Mutating a nanobody against a Trametes EF-hand protein

The target is an EF-hand domain-containing protein from Trametes, possibly a single domain of it: MSFYLKHRNFKVMASIFKISTGDRHSIRWEDFVHTMSALGFRYSTNKGSQRTFKPRRSELKPNFRCHEERQLDAYRQDVIAPKLTAHFGWTASSFKLKQ

The starting nanobody, numbered sequentially along the chain rather than by an antibody scheme: QVQLQESGGGLVQPGGSLRLSCIASGRLFSIIMIGWFRQVPGKERTFVSGIDLRNGNTYYVNSVKGRFTISRDRAKNTVYLQMNSLKPEDTAVYYCAALDPETADFYWGQGTQVTVSS

All structures and outcomes here are computed predictions, not measurements.

1. Binder R54 in CDR2 hydrogen-bonds to the backbone of target A86, while A104 in CDR3 touches target Q50, C66 and H67 and bonds through its backbone to K83. Do R54I and A104W compromise recognition of the target? Yes, predicted recognition is compromised, and the starting sequence remains the working design. The variant cannot be placed reliably. Isoleucine lacks arginine's side-chain donors and tryptophan may be too bulky, so either could be responsible.

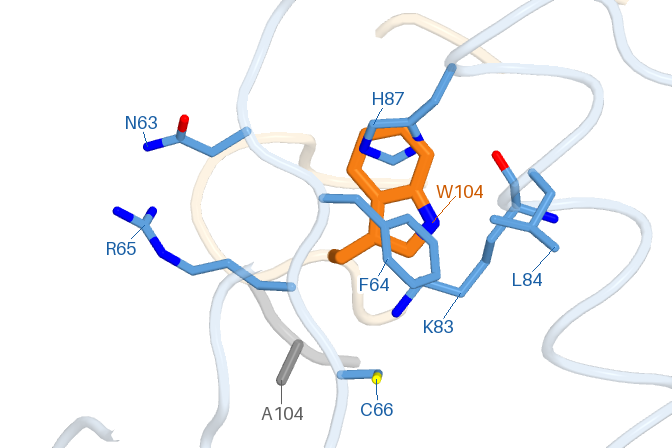
A104W overlaid on the earlier pose near target R65, K83 and H87, with the old side chain gray, the new one orange and the target blue. Only one of the repeated predictions is pictured each time, with dashes for its possible hydrogen bonds; a bond that most other predictions lack is treated as absent in the text.

2. In CDR3, P101 rests against target P62 and H87, and A104 lies by target Q50, C66, H67 and K83. Are P101Q and A104S favourable or unfavourable for binding? Strongly favourable, by prediction, and both enter the working design. Q101 keeps the P62 contact. S104 meets target F64 and R65, hydrogen-bonds to H87 and the R65 backbone, and retains its backbone bond to K83. Binder D105 trades its bond to target H67 for a salt bridge with K83, while binder E102 loses its bridge to R65. The new hydroxyl plausibly anchors the loop, though neither mutation is tested alone.

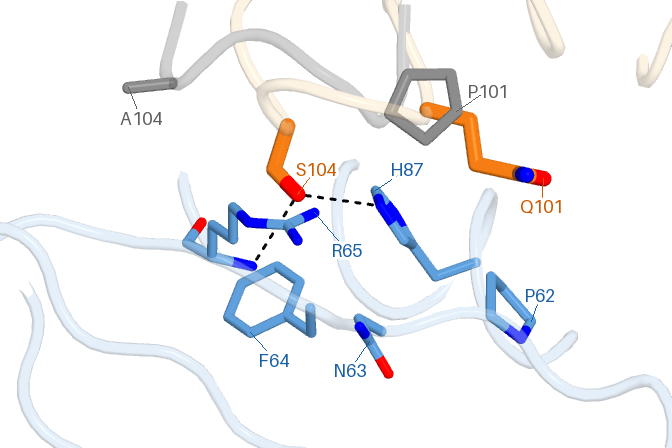
A104S and P101Q near target P62, R65 and H87, with the old binder overlaid on the new pose.

3. Binder N57 in CDR2 has no lasting target contact, and D105 pairs with target K83. What happens to binding with N57S and D105E? Predicted binding increases, and both are carried forward. S57 stays off the target, and E105 keeps the salt bridge. Glutamate's extra reach may suit the lysine, but the contacts alone do not explain the gain.

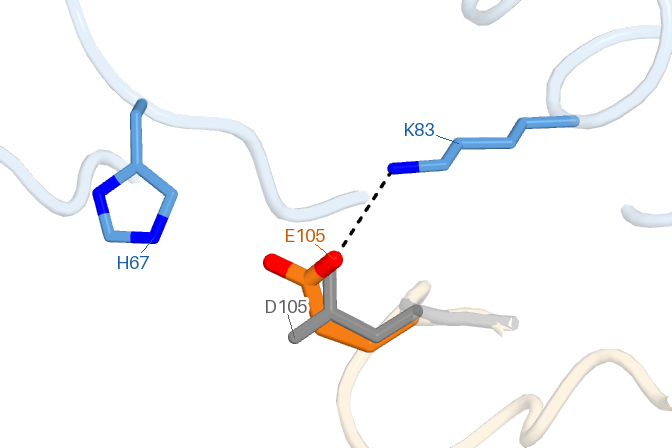
D105E beside target H67 and K83.

4. I32 in CDR1 leans on target A86 and H87, and Q101 touches target P62. Do I32H and Q101T strengthen binding? No, predicted binding gets much weaker, and both are dropped. No dependable binding arrangement emerges. Histidine may be too polar for its spot, or branched threonine may disturb CDR3.

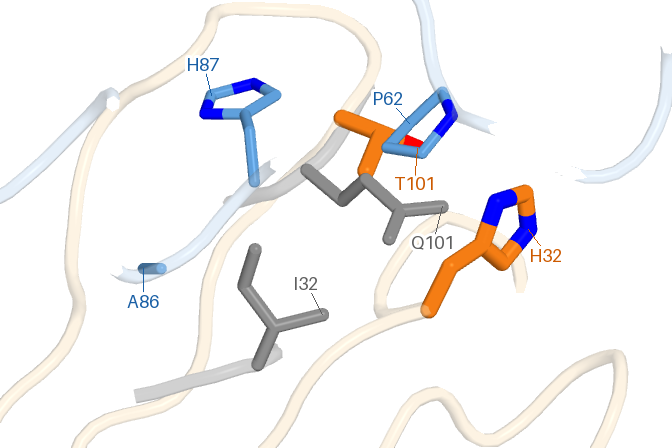
Q101T and I32H with target P62, A86 and H87.

5. Binder Q101 lies against target P62, and E105 bridges to target K83. Do Q101R and E105D compromise binding relative to the working design? Yes, they are predicted to compromise it, so neither is kept. Both contacts survive, leaving the cause unclear. Together with round 3, this suggests a preference for glutamate at 105, although neither round isolates it.

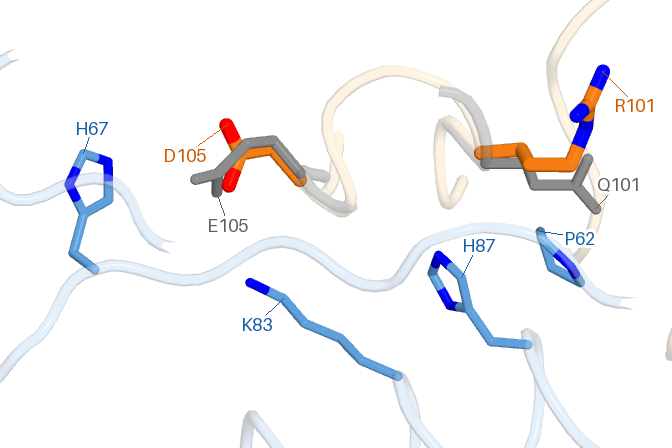
Q101R and E105D among target P62, H67, K83 and H87.

6. I32 touches target A86 and H87, while S104 hydrogen-bonds to target R65, K83 and H87. What do I32D and S104A do to the interaction? They loosen it greatly in the model and are discarded. The nanobody docks differently, with D32 bonding to target H67 and A104 moving to target E69 and R76. Losing the hydroxyl and charging a hydrophobic position could each undermine the earlier pose.

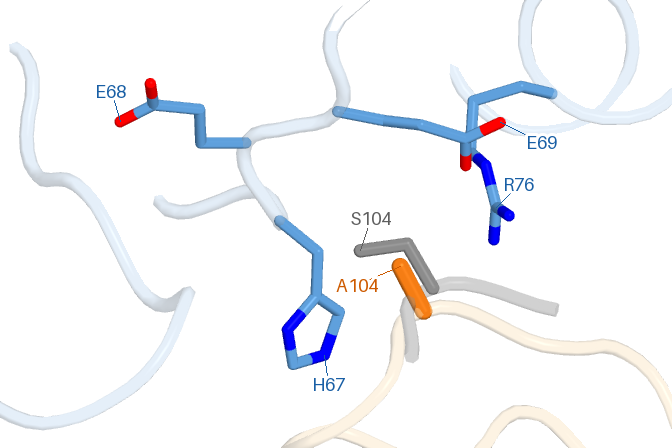
S104A near target H67, E69 and R76, with the old binder overlaid on the new pose.

7. F29 in CDR1 makes no consistent contact with the target. Does F29S compromise recognition? No, predicted recognition is essentially unaffected, and the working design keeps F29. Serine makes no steady contact either, which probably explains why so large a change in size matters so little.

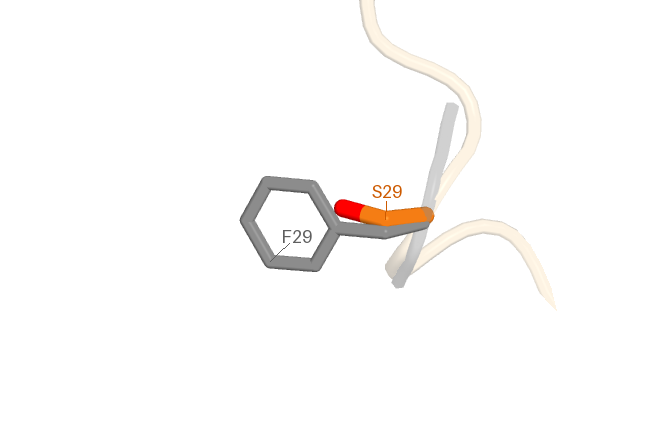
F29S, with no target residue close enough to draw.

8. S104 sits against target F64 and R65 and bonds to R65, K83 and H87. Is S104Q favourable or unfavourable for binding? Unfavourable, according to the prediction, so serine stays. Glutamine keeps those bonds and adds one to the backbone of target N63, but binder Q101 leaves target P62. The longer side chain may crowd the site, at a cost the extra bond does not repay.

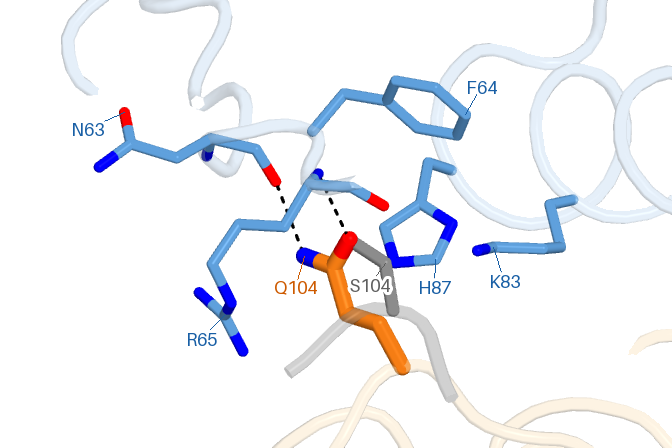
S104Q among target N63, F64, R65, K83 and H87.

9. T103 in CDR3 only grazes target R65, next to S104 and its bonds to R65, K83 and H87. What happens to binding with T103N and S104N? Predicted binding stays about level, and neither is adopted. N103 has no steady contact, while N104 preserves serine's bonding partners. Binder L99 loses target H87 and Q101 loses P62, so that last loss alone is unlikely to explain round 8. A compact polar residue seems acceptable at 104.

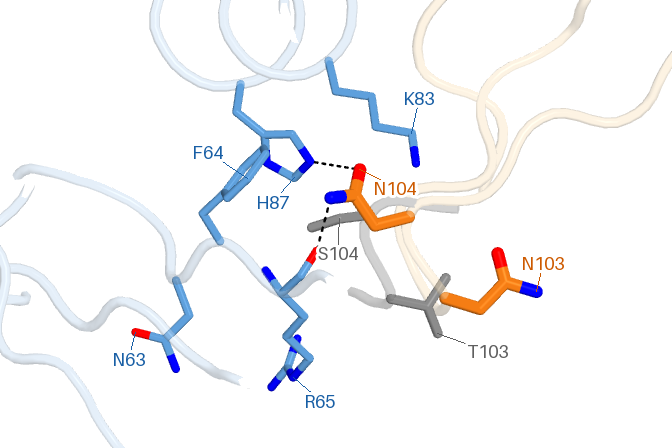
S104N and T103N near target R65, K83 and H87.

10. L99 in CDR3 nestles against target K83 and H87, both of which also bond to S104. Do L99E and S104R strengthen binding? No, predicted binding falls sharply, and both are dropped. In a different pose, E99 just brushes target V79 and R104 bonds through its backbone to target R76. Glutamate may be poorly suited to leucine's packing role, and arginine too long for serine's niche.

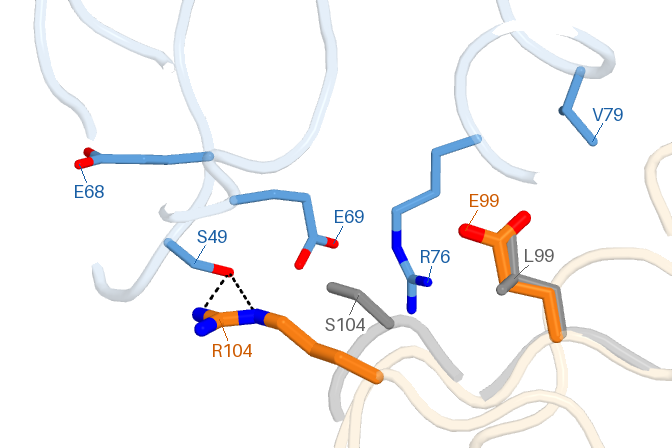
S104R and L99E near target E69, R76 and V79, with the old binder overlaid on the new pose.

11. Y59 in CDR2 covers target T85 and T91, and L99 contacts target K83 and H87. Do Y59T and L99F compromise binding relative to the working design? Yes, predicted binding suffers, and neither is retained. T59 touches target G89 instead, and F99 adds A86. The pose shifts, pulling binder F47 off target P82 and binder E44 off Y75. E44 gains a salt bridge with target K18 but approaches the like-charged D78. Resizing either residue may have tilted the nanobody.

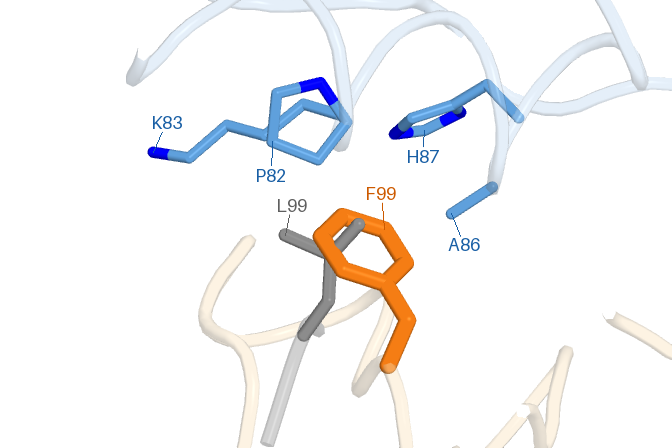
L99F with target P82, K83, A86 and H87.

12. I32 rests on target A86 and H87, and F106 in CDR3 on target V79 and K83. What do I32L and F106K do to the interaction? They are predicted to loosen it severely and are set aside. The complex has no trustworthy pose. Lysine is the likelier cause, since it replaces an aromatic ring with a positive charge beside target K83, but I32L may contribute.

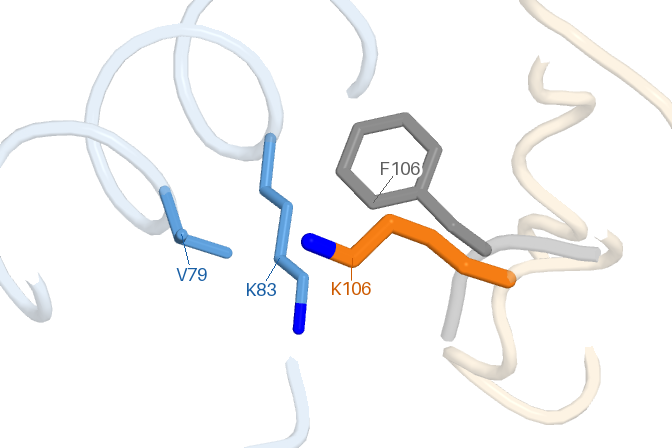
F106K overlaid on the earlier pose beside target V79 and K83.

13. L99 contacts target K83 and H87, while T103 skims target R65. Do L99K and T103N compromise recognition? Yes, predicted recognition is badly compromised, and the working design is unchanged. The variant's position on the target is uncertain. T103N was tolerated within round 9's pair, so suspicion falls on placing another lysine near target K83.

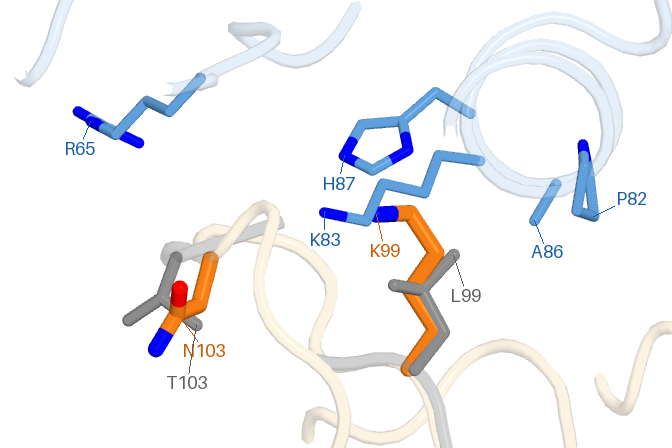
L99K and T103N overlaid on the earlier pose near target R65, K83 and H87.

14. M33 in CDR1 lies against target A86. Is M33F favourable or unfavourable for binding? Favourable in the prediction, and it joins the working design. F33 still covers A86, while binder F37 gains target P82, R54 bonds to the target H87 backbone, and Y59 reaches target G89. Binder I32 loses A86 and H87, and L99 loses K83. The rigid ring probably seats the nanobody better against the target's helix.

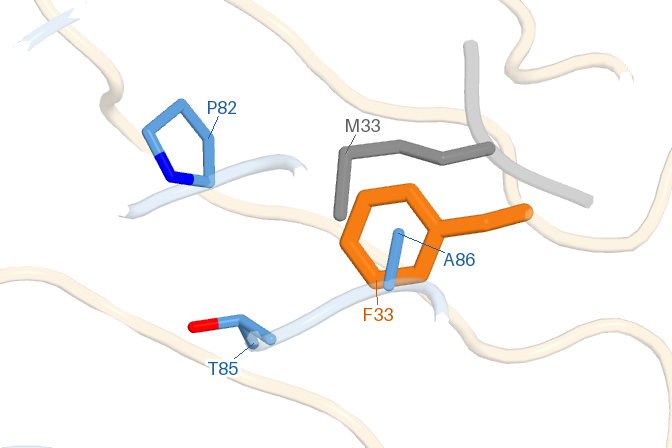
M33F beside target P82, T85 and A86.

15. Binder F106 now presses against target P82 and K83. What happens to binding with F106L? Predicted binding drops steeply, so phenylalanine stays. Leucine touches the same residues, but binder R54 loses its bond to target A86, F47 slides from target P82 to T85, and E44 swaps target Y75 for K18. Hydrophobicity alone seems insufficient here, and the ring may brace the wider interface.

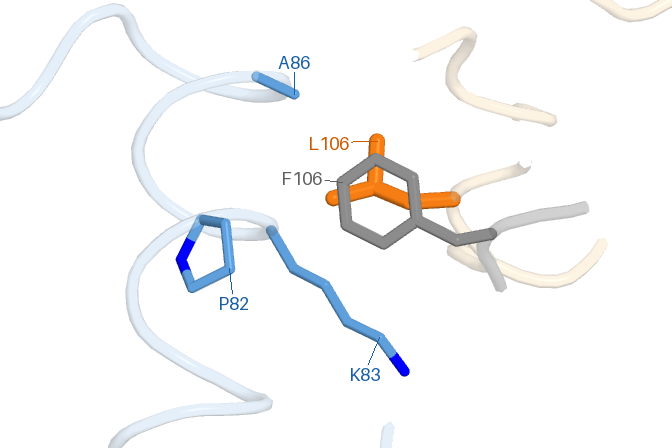
L106 replacing F106 near target P82, K83 and A86.

16. Y59 spans target T85, G89 and T91, and S104 bonds to target R65, K83 and H87. Do Y59L and S104T strengthen binding? No, binding is predicted to be far weaker, and both are discarded. No convincing complex forms in the model. Leucine may cover too little surface, or threonine's added methyl may misalign the hydroxyl.

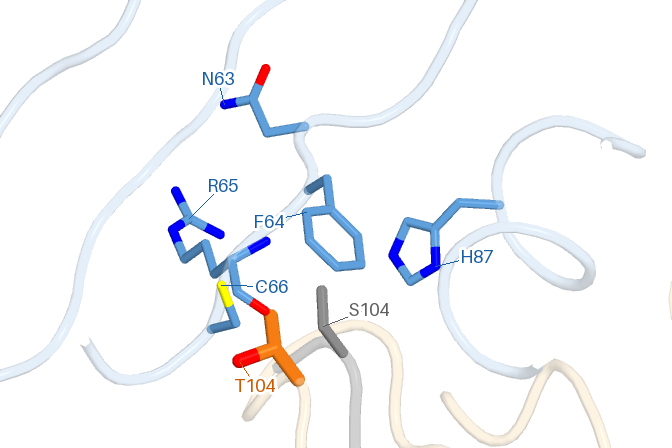
S104T among target F64, R65, C66 and H87.

17. F33 sits on target A86, and Y59 on target T85, G89 and T91. Do F33Y and Y59W compromise binding relative to the working design? Yes, heavily by prediction, and neither is kept. The variant finds no reliable placement. Both positions stay aromatic, so a buried hydroxyl at 33 or an oversized ring at 59 may be the problem.

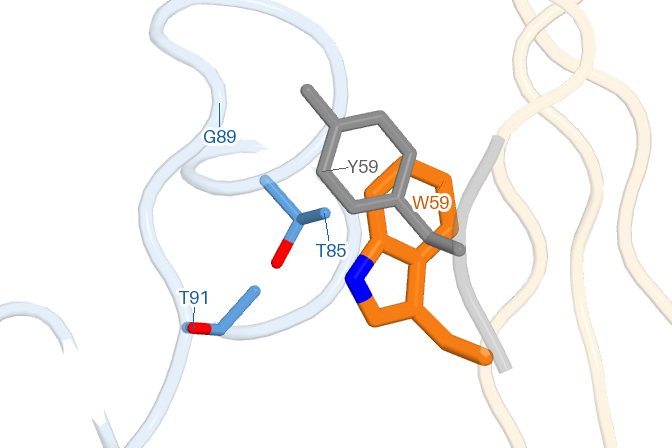
Y59W beside target T85, G89 and T91.

18. Binder F33 has target A86 as its partner. What does F33A do to the interaction? It loosens the predicted interaction greatly, and F33 is retained. Alanine scarcely reaches A86, and the contacts that R54 and Y59 gained in round 14 disappear. Binder I32 and L99 recover their earlier contacts, apparently without compensating. Position 33 seems to need enough bulk to fill the space over the target's small alanine.

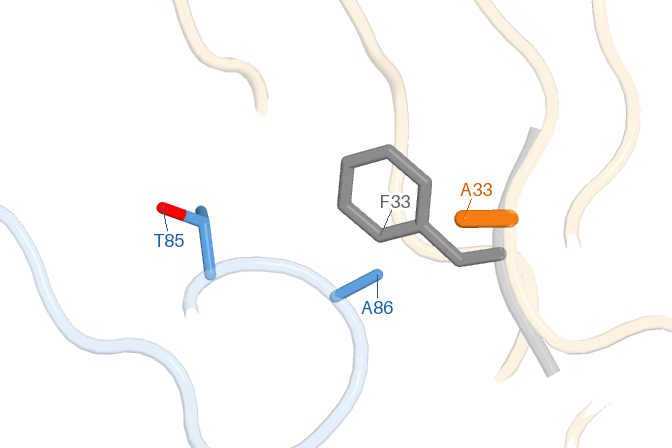
F33A next to target T85 and A86.

19. L99 now lies against target A86 and H87, while S104 bonds to target R65, K83 and H87. Do L99P and S104T compromise recognition? Yes, predicted recognition suffers greatly, and both are dropped. The binding pose is unresolved. Proline could distort the base of CDR3, but S104T also appeared in round 16, so the cause remains open.

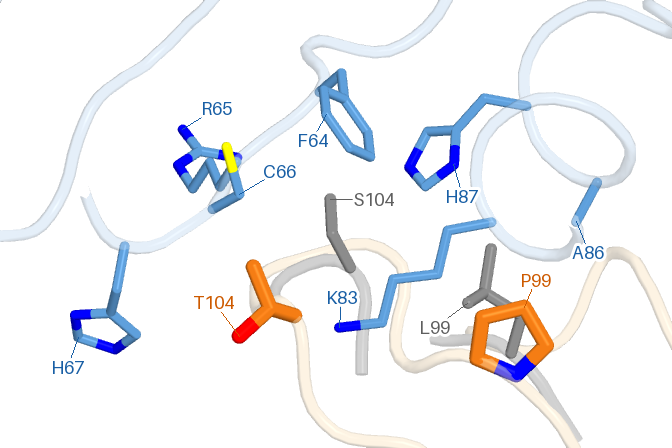
S104T and L99P overlaid on the earlier pose near target R65, K83, A86 and H87.

The best design comes from round 14 and carries M33F, N57S, P101Q, A104S and D105E. It has a confidently modelled interface and is predicted to bind far better than the starting nanobody: QVQLQESGGGLVQPGGSLRLSCIASGRLFSIIFIGWFRQVPGKERTFVSGIDLRNGSTYYVNSVKGRFTISRDRAKNTVYLQMNSLKPEDTAVYYCAALDQETSEFYWGQGTQVTVSS

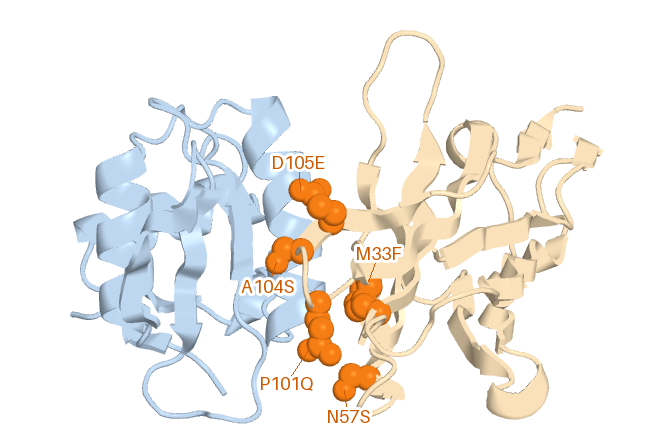
The final complex, with the target pale blue, the binder pale orange and the mutated side chains as orange spheres.

The predictions favour a binder that covers the target's helical P82, K83, A86 and H87 with well-fitted hydrophobic side chains. Phenylalanine at binder positions 33 and 106 has the clearest support, from single mutations. L99 and the framework residues F37 and F47 complete that surface, while Y59 extends it to target T85, G89 and T91.

Polar contacts surround this core. The models favour a small hydrogen-bonding residue at binder position 104, serine or possibly asparagine, to link the target's R65 strand to H87. They also favour an acid at 105, probably glutamate, facing target K83. Binder R54 bonds to the backbone of target A86 and H87, and Q101 rests on target P62.

The predictions argue against smaller side chains at binder positions 33 and 106 and long ones at 104. Less certainly, because these mutations come in pairs, they disfavour charges at 32, 99 and 106, threonine at 104, and replacing Y59.